Interviewer: An arginine on a loop of the target, an SseB N-terminal domain-containing protein, meets an aromatic ring from the minibinder's opening loop and another from its first helix.

The target is MDAQTWDALVESMKSAYSAGLAEGAVPRPVIMPLVRGELVGLIWVRPTEPGKDALTGIAELANIAAAAGADEVVLAWETHDVATACQLPVSGPVPCLNMVHATKDGHVLHQFPYTEQPPARSPEGRGSAEPVWQPAVEPQPGGELVLPVQAAVDYSFIPLELDHPSPFGVTVVLMEEDGYNVRLNEAFAG

The starting binder is RRFRYFDFETPEEEREAERLFRRFMKIQAIEILEFQAEMTGSPEKRERFLEQVEDLEEELEEER

Backbone model:
Amino acid sequence: MDAQTWDALVESMKSAYSAGLAEGAVPRPVIMPLVRGELVGLIWVRPTEPGKDALTGIAELANIAAAAGADEVVLAWETHDVATACQLPVSGPVPCLNMVHATKDGHVLHQFPYTEQPPARSPEGRGSAEPVWQPAVEPQPGGELVLPVQAAVDYSFIPLELDHPSPFGVTVVLMEEDGYNVRLNEAFAG
Amino acid sequence: RRFRYFDFETPEEEREAERLFRRFMKIQAIEILEFQAEMTGSPEKRERFLEQVEDLEEELEEER
Repeated sequence: MDAQTWDALVESMKSAYSAGLAEGAVPRPVIMPLVRGELVGLIWVRPTEPGKDALTGIAELANIAAAAGADEVVLAWETHDVATACQLPVSGPVPCLNMVHATKDGHVLHQFPYTEQPPARSPEGRGSAEPVWQPAVEPQPGGELVLPVQAAVDYSFIPLELDHPSPFGVTVVLMEEDGYNVRLNEAFAG
Repeated sequence: RRFRYFDFETPEEEREAERLFRRFMKIQAIEILEFQAEMTGSPEKRERFLEQVEDLEEELEEER
């Protein structure tokens, strides 16, 4: 992945976090698969029950990447948000935007800690905040990933075997029916 | 307590959370599309990326 594309993905996540926290929401875990440098799309996790369903919901983000034949993926999530949803111990910086860049050969974990302060205007939603981004943690080749994200990275590069003439198209439909929000780049929209 | 993608107390809370998540996910998509429009060397692709931005901006305005 070239540096301009990476920087754009990072800035887009920071913008989503600013918009979300202003409304009292942390953006959902998202996968951004790429095929030979071309972004497939943005796929955000579906509503889940806490615990096992959240683990499954995050891990299954990989299905779109596998079906697209992605050679790179980027996943993004917030430390406390995923730990809480999955009923796992909190590990690592909090609050923190995590972004992993992965291929079949390994991954690099990037961490963007932030502090929260009251928004400049009166808050309109629950727990409204404004993120103040702190210095990024040094990138971590092979950095430890929370369980469902490690699973998503691993499954993204395992070929998805479907008995269907259009396995990518059917995967998108099935994920949308399950409640995932899928926004495809035009080259992949069919 | 924040809006989340899990453990909703009421159906109304779930609907409001989904509405909010869709809005800021569209904001993210706009930023990526604008970047793609800037970086492409194809005038046809640039026009299609910017058309998608306009569609998303219209959707966001309609939701206000």

How should we read what follows?

Designer: The structures and binding effects are all model predictions, so experiments could disagree. Each mutant is compared with the baseline, the best design so far.

Interviewer: The binder's loop residue Tyr5 lies against target Arg28, Pro29, Val45, Asp81 and Ala85, hydrogen-bonding to Asp81 and the Thr48 backbone. Is Y5G an upgrade?

Designer: No, it's a predicted downgrade. Glycine makes backbone hydrogen bonds to Arg28 and Asp81, and binder Arg4 reaches target Thr84, but these probably can't replace the ring's packing.

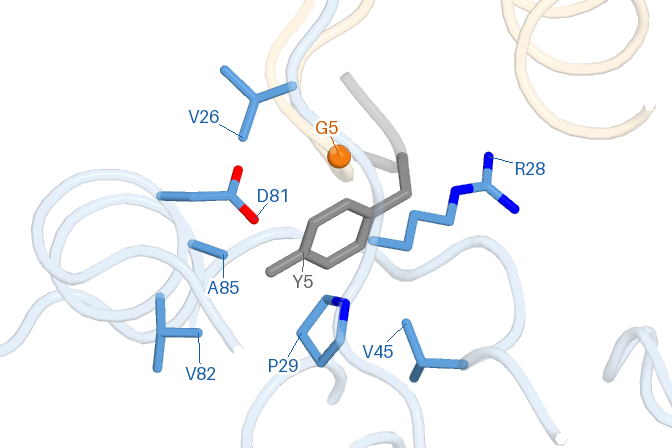
Y5G near target Arg28, Pro29 and Asp81, with the old side chain gray, the new residue orange and the target's residues blue. Throughout, dashed lines are the polar contacts of just the one model drawn; a bond that most other predictions lack is treated as absent in the text.

Interviewer: Ala29, in the binder's first helix, just grazes target Leu42 and Arg183. Is A29K harmful or helpful?

Designer: Very harmful, apparently: the model can't place the binder reliably. A long, positive side chain may fit poorly between a leucine and an arginine.

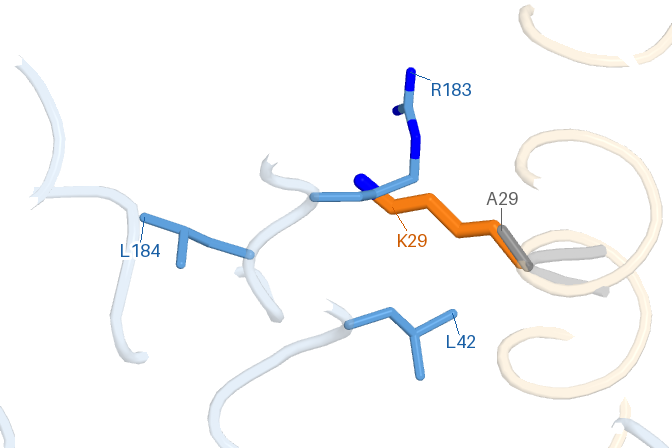
A29K laid onto the earlier pose, near target Leu42 and Arg183.

Interviewer: Does A29L, an uncharged edit beside those same residues, disrupt association?

Designer: Yes, predicted association is badly disrupted. Leucine reaches target Trp44 and Arg183, and binder Arg4 bonds to His80, but binder Phe21 loses Pro27 and binder Leu56 loses Arg183. Taken with lysine, this suggests there is little room here.

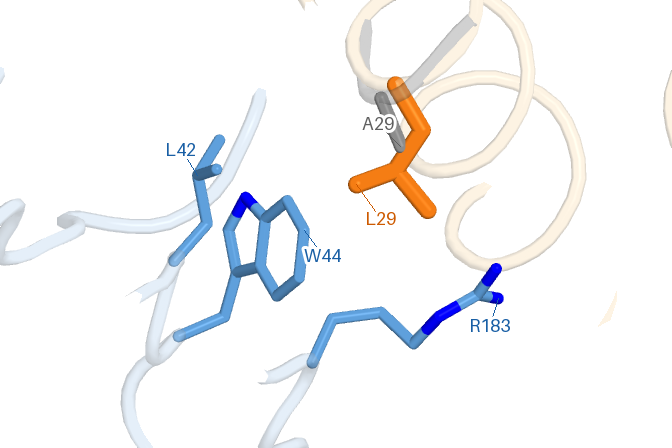
A29L beside target Leu42, Trp44 and Arg183.

Interviewer: Does Y5V, replacing the ring that spans target Arg28 to Ala85, leave affinity intact?

Designer: No, predicted affinity drops sharply. Valine touches only Arg28, and the hydrogen bonds are gone. It is probably too short, though the contacts don't settle why it fares worse than glycine.

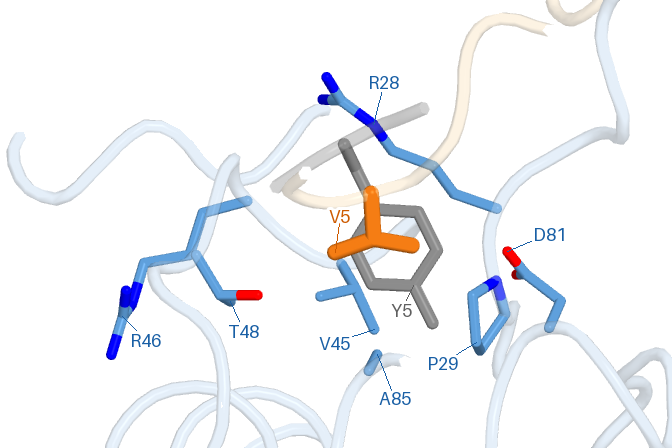
Y5V among target Arg28, Pro29, Thr48 and Asp81.

Interviewer: Gln28, in the binder's first helix, hydrogen-bonds to target Ser12 and rests against Ala16 and Leu42. Does the binder attach better after Q28K?

Designer: No, it's predicted to attach far less well, and no dependable arrangement emerges. A neutral amide can both donate and accept hydrogen bonds, whereas lysine likely forces a charge into partly greasy surroundings.

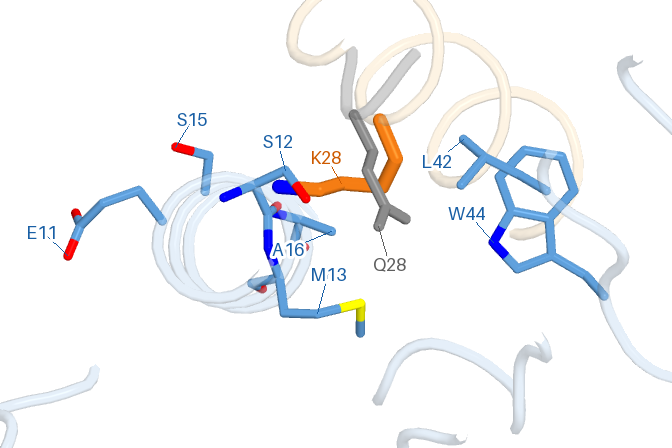
Q28K laid onto the earlier pose, near target Ser12, Ala16 and Leu42.

Interviewer: The binder's Arg1 sits near the like charge of target Arg126. Does R1T do anything to binding?

Designer: Yes, it weakens predicted binding. Threonine touches target Val26 instead. Removing a repulsion ought to help, so the contacts don't explain this.

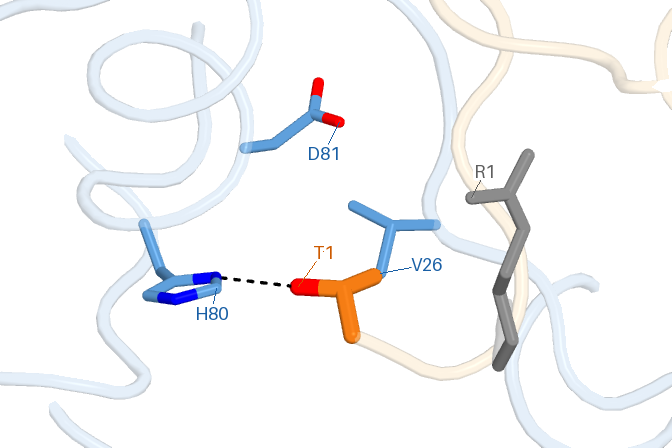
R1T near target Val26, His80 and Asp81, with the old binder laid onto the new pose.

Interviewer: Glu13, in the binder's first helix, leans on target Arg126 and forms a salt bridge with it. Is E13S an upgrade?

Designer: No, it's a large predicted downgrade, leaving the binder's position uncertain. Serine presumably lacks the reach and charge to complement that arginine.

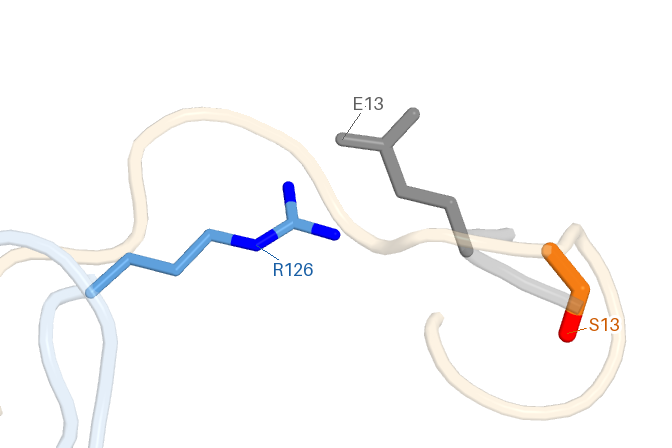
E13S laid onto the earlier pose, near target Arg126.

Interviewer: The binder's loop residue Phe6 covers target Thr84 and Ala85. Is F6L harmful or helpful?

Designer: Harmful, apparently. The modelled binder shifts and leucine meets target Ala25, while binder Phe3 loses Ala25 and binder Tyr5 loses Arg28. The flat ring may help hold the whole loop in place.

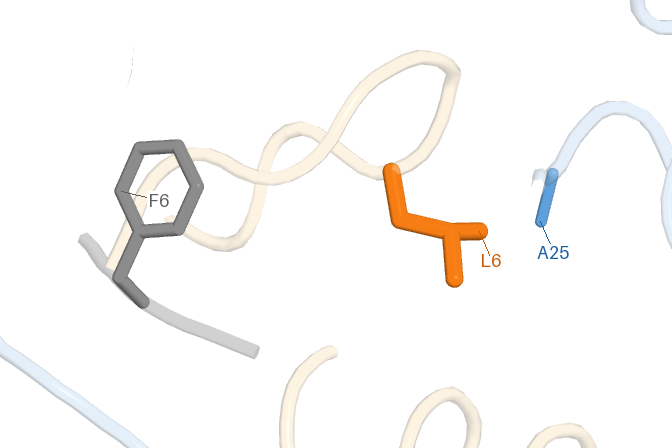
F6L near target Ala25, with the old binder laid onto the new pose.

Interviewer: Back to binder Arg1, close to target Arg126. Does R1K disrupt association?

Designer: No, predicted association is promoted, and this mutant becomes the baseline. Lys1 makes a backbone hydrogen bond with Arg126, which may account for the gain. Lysine is still positive and threonine did worse, so charge alone isn't the explanation.

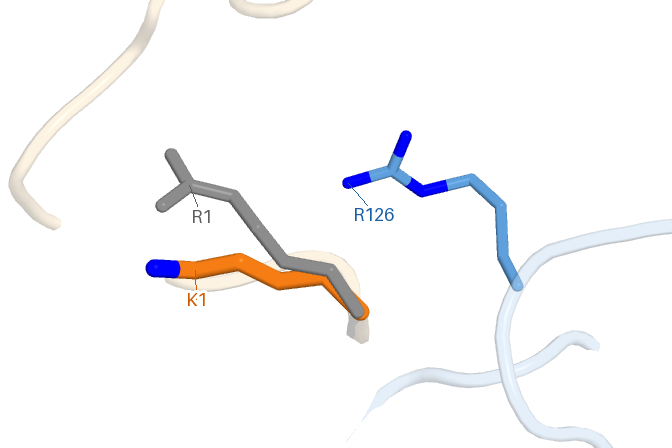
R1K beside target Arg126.

Interviewer: Leu56, in the binder's second helix, rests on target Arg183. Does L56M leave affinity intact?

Designer: No, predicted affinity drops steeply, although methionine still touches Arg183. Binder Lys1 and Glu18 gain contacts with target Gly125 and Pro47, but binder Glu13 loses its salt bridge and Glu31 its packing against Ser12 and Ser15. Perhaps the more flexible side chain changes how the helices sit.

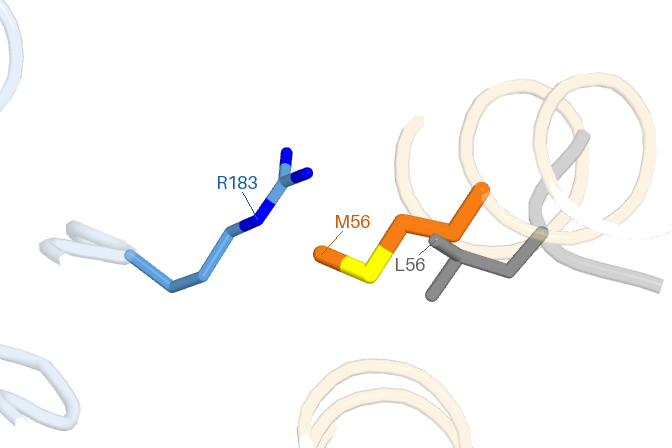
L56M beside target Arg183.

Interviewer: That Glu31, in the binder's first helix, lies along target Ser12 and Ser15. Does the binder attach better after E31D?

Designer: No, it's expected to attach less well. Aspartate touches Ser12 and hydrogen-bonds to Ser15 but no longer nestles against the latter, so glutamate's extra length seems useful.

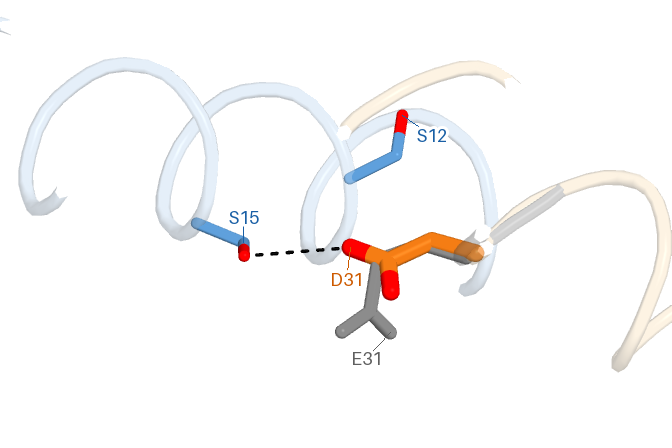
E31D beside target Ser12 and Ser15.

Interviewer: Binder Tyr5 still occupies the hollow between target Arg28, Val45 and Asp81. Does Y5L do anything to binding?

Designer: Yes, it weakens it in the prediction. Leucine keeps only Arg28 and Pro29. Binder Arg2 gains target Ala25 and Val26, but binder Phe21 loses Val26 and Pro27, and the Glu13 salt bridge goes. Being hydrophobic seems insufficient without a ring's reach.

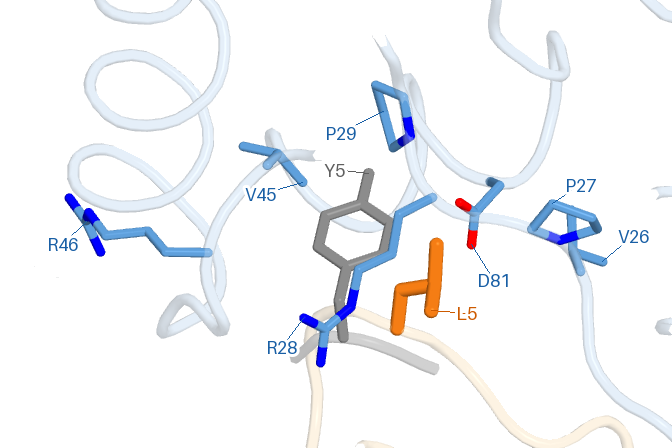
Y5L among target Arg28, Pro29, Val45 and Asp81.

Interviewer: The binder's loop residue Arg2 touches target Gly24, forms a salt bridge with Glu116 and hydrogen-bonds to the Gly127 backbone. Is R2Y an upgrade?

Designer: No, it's a major predicted downgrade. The binder shifts, tyrosine lands on target Arg28, and binder Arg4 takes over Glu116. Binder Phe3 loses Gly24, Ala25 and Arg126, suggesting that Arg2 keeps the loop in register.

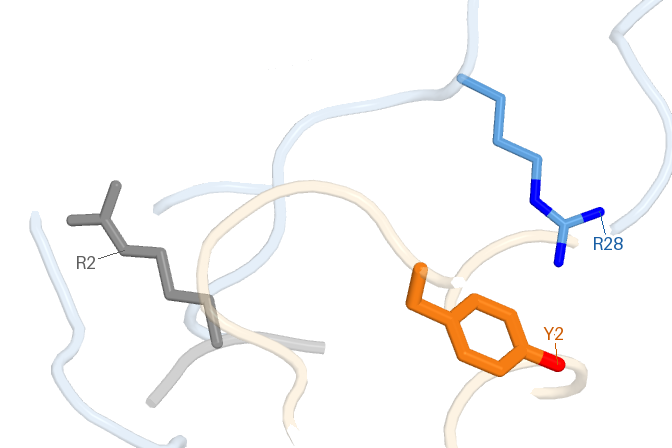
R2Y near target Arg28, with the old binder laid onto the new pose.

Interviewer: Phe49, in the binder's second helix, only brushes target Asn185. Is F49Y harmful or helpful?

Designer: Neither, apparently, so the baseline stays. In the model, tyrosine brushes Asn185 just as lightly, and its hydroxyl seems to add nothing.

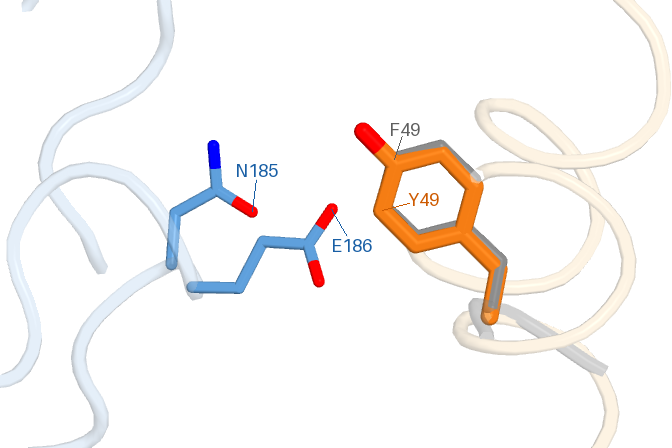
F49Y near target Asn185 and Glu186.

Interviewer: Does F49Q, at that same light contact with Asn185, disrupt association?

Designer: Yes, predicted association is severely disrupted, with no trustworthy placement. So slight a contact hardly explains it. Since tyrosine is tolerated, the ring may support the binder's own fold.

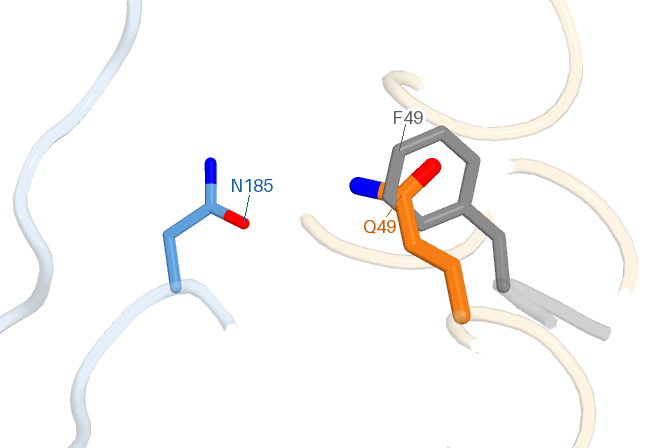
F49Q near target Asn185.

Interviewer: Does Y5W, replacing the binder tyrosine that lies against target Arg28, Pro29, Val45, Asp81 and Ala85, leave affinity intact?

Designer: No, predicted affinity actually increases, and this becomes the baseline. Tryptophan keeps those contacts and the hydrogen bonds to Thr48 and Asp81, and also presses against Thr48 and Ile58. Binder Asp7 gains a backbone bond to Thr48, and binder Glu18 reaches Pro47. Better filling of the hollow likely outweighs losing the Glu13 salt bridge, Phe3's contact with Ala25 and Phe21's with Val26.

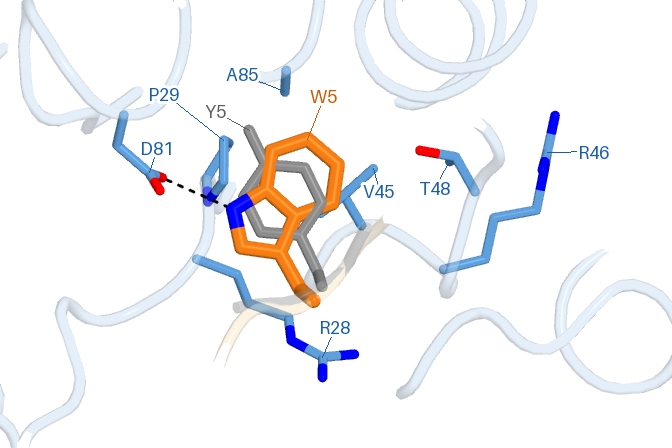
Y5W among target Arg28, Pro29, Val45, Thr48 and Asp81.

Interviewer: Next door, binder Phe6 still covers target Thr84 and Ala85. Does the binder attach better after F6S?

Designer: No, it's predicted to attach much less well. Serine touches target Thr48 instead, although binder Phe3 regains Ala25. As with leucine, leaving Thr84 and Ala85 uncovered is the likely cost.

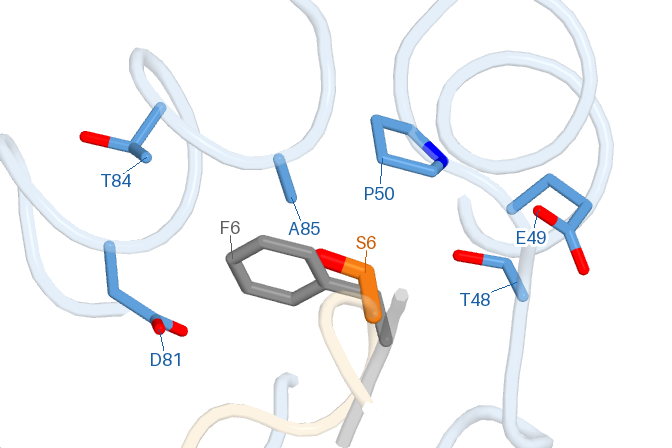
F6S near target Thr48, Thr84 and Ala85.

Interviewer: Which design comes out best?

Designer: The one carrying R1K and Y5W, which is predicted to bind far better than the start, with a confidently modelled interface.

Its sequence is KRFRWFDFETPEEEREAERLFRRFMKIQAIEILEFQAEMTGSPEKRERFLEQVEDLEEELEEER

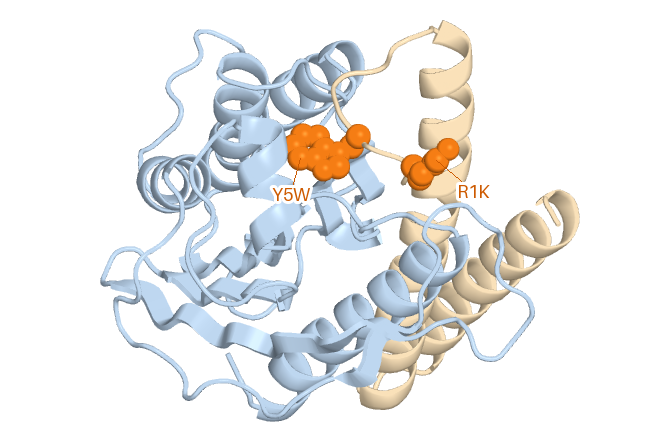
The whole final complex, target pale blue and binder pale orange, with the R1K and Y5W side chains as orange spheres.

Interviewer: What does this target want from a binder?

Designer: In the binder's opening loop, the predictions favor a large aromatic at position 5, with tryptophan best at filling the hollow by target Arg28 and Asp81. They favor Phe6 over target Thr84 and Ala85, Arg2 paired with Glu116, and lysine at position 1, though its bond to Arg126 isn't evident in the final model.

Along the first helix, they favor neutral Gln28 and long Glu31 against the target's serines, and a small residue at 29. Glu13 is preferred to serine, even though its salt bridge appears dispensable. Binder Phe21, Phe24, Met25, Ile32 and Phe35 supply hydrophobic contact but remain untested. In the second helix, the predictions favor Leu56 against target Arg183 and an aromatic at 49. They argue against bulk at 29, lysine at 28 and removing the rings at 5, 6 or 49, and they show that even a mild edit like L56M can be costly.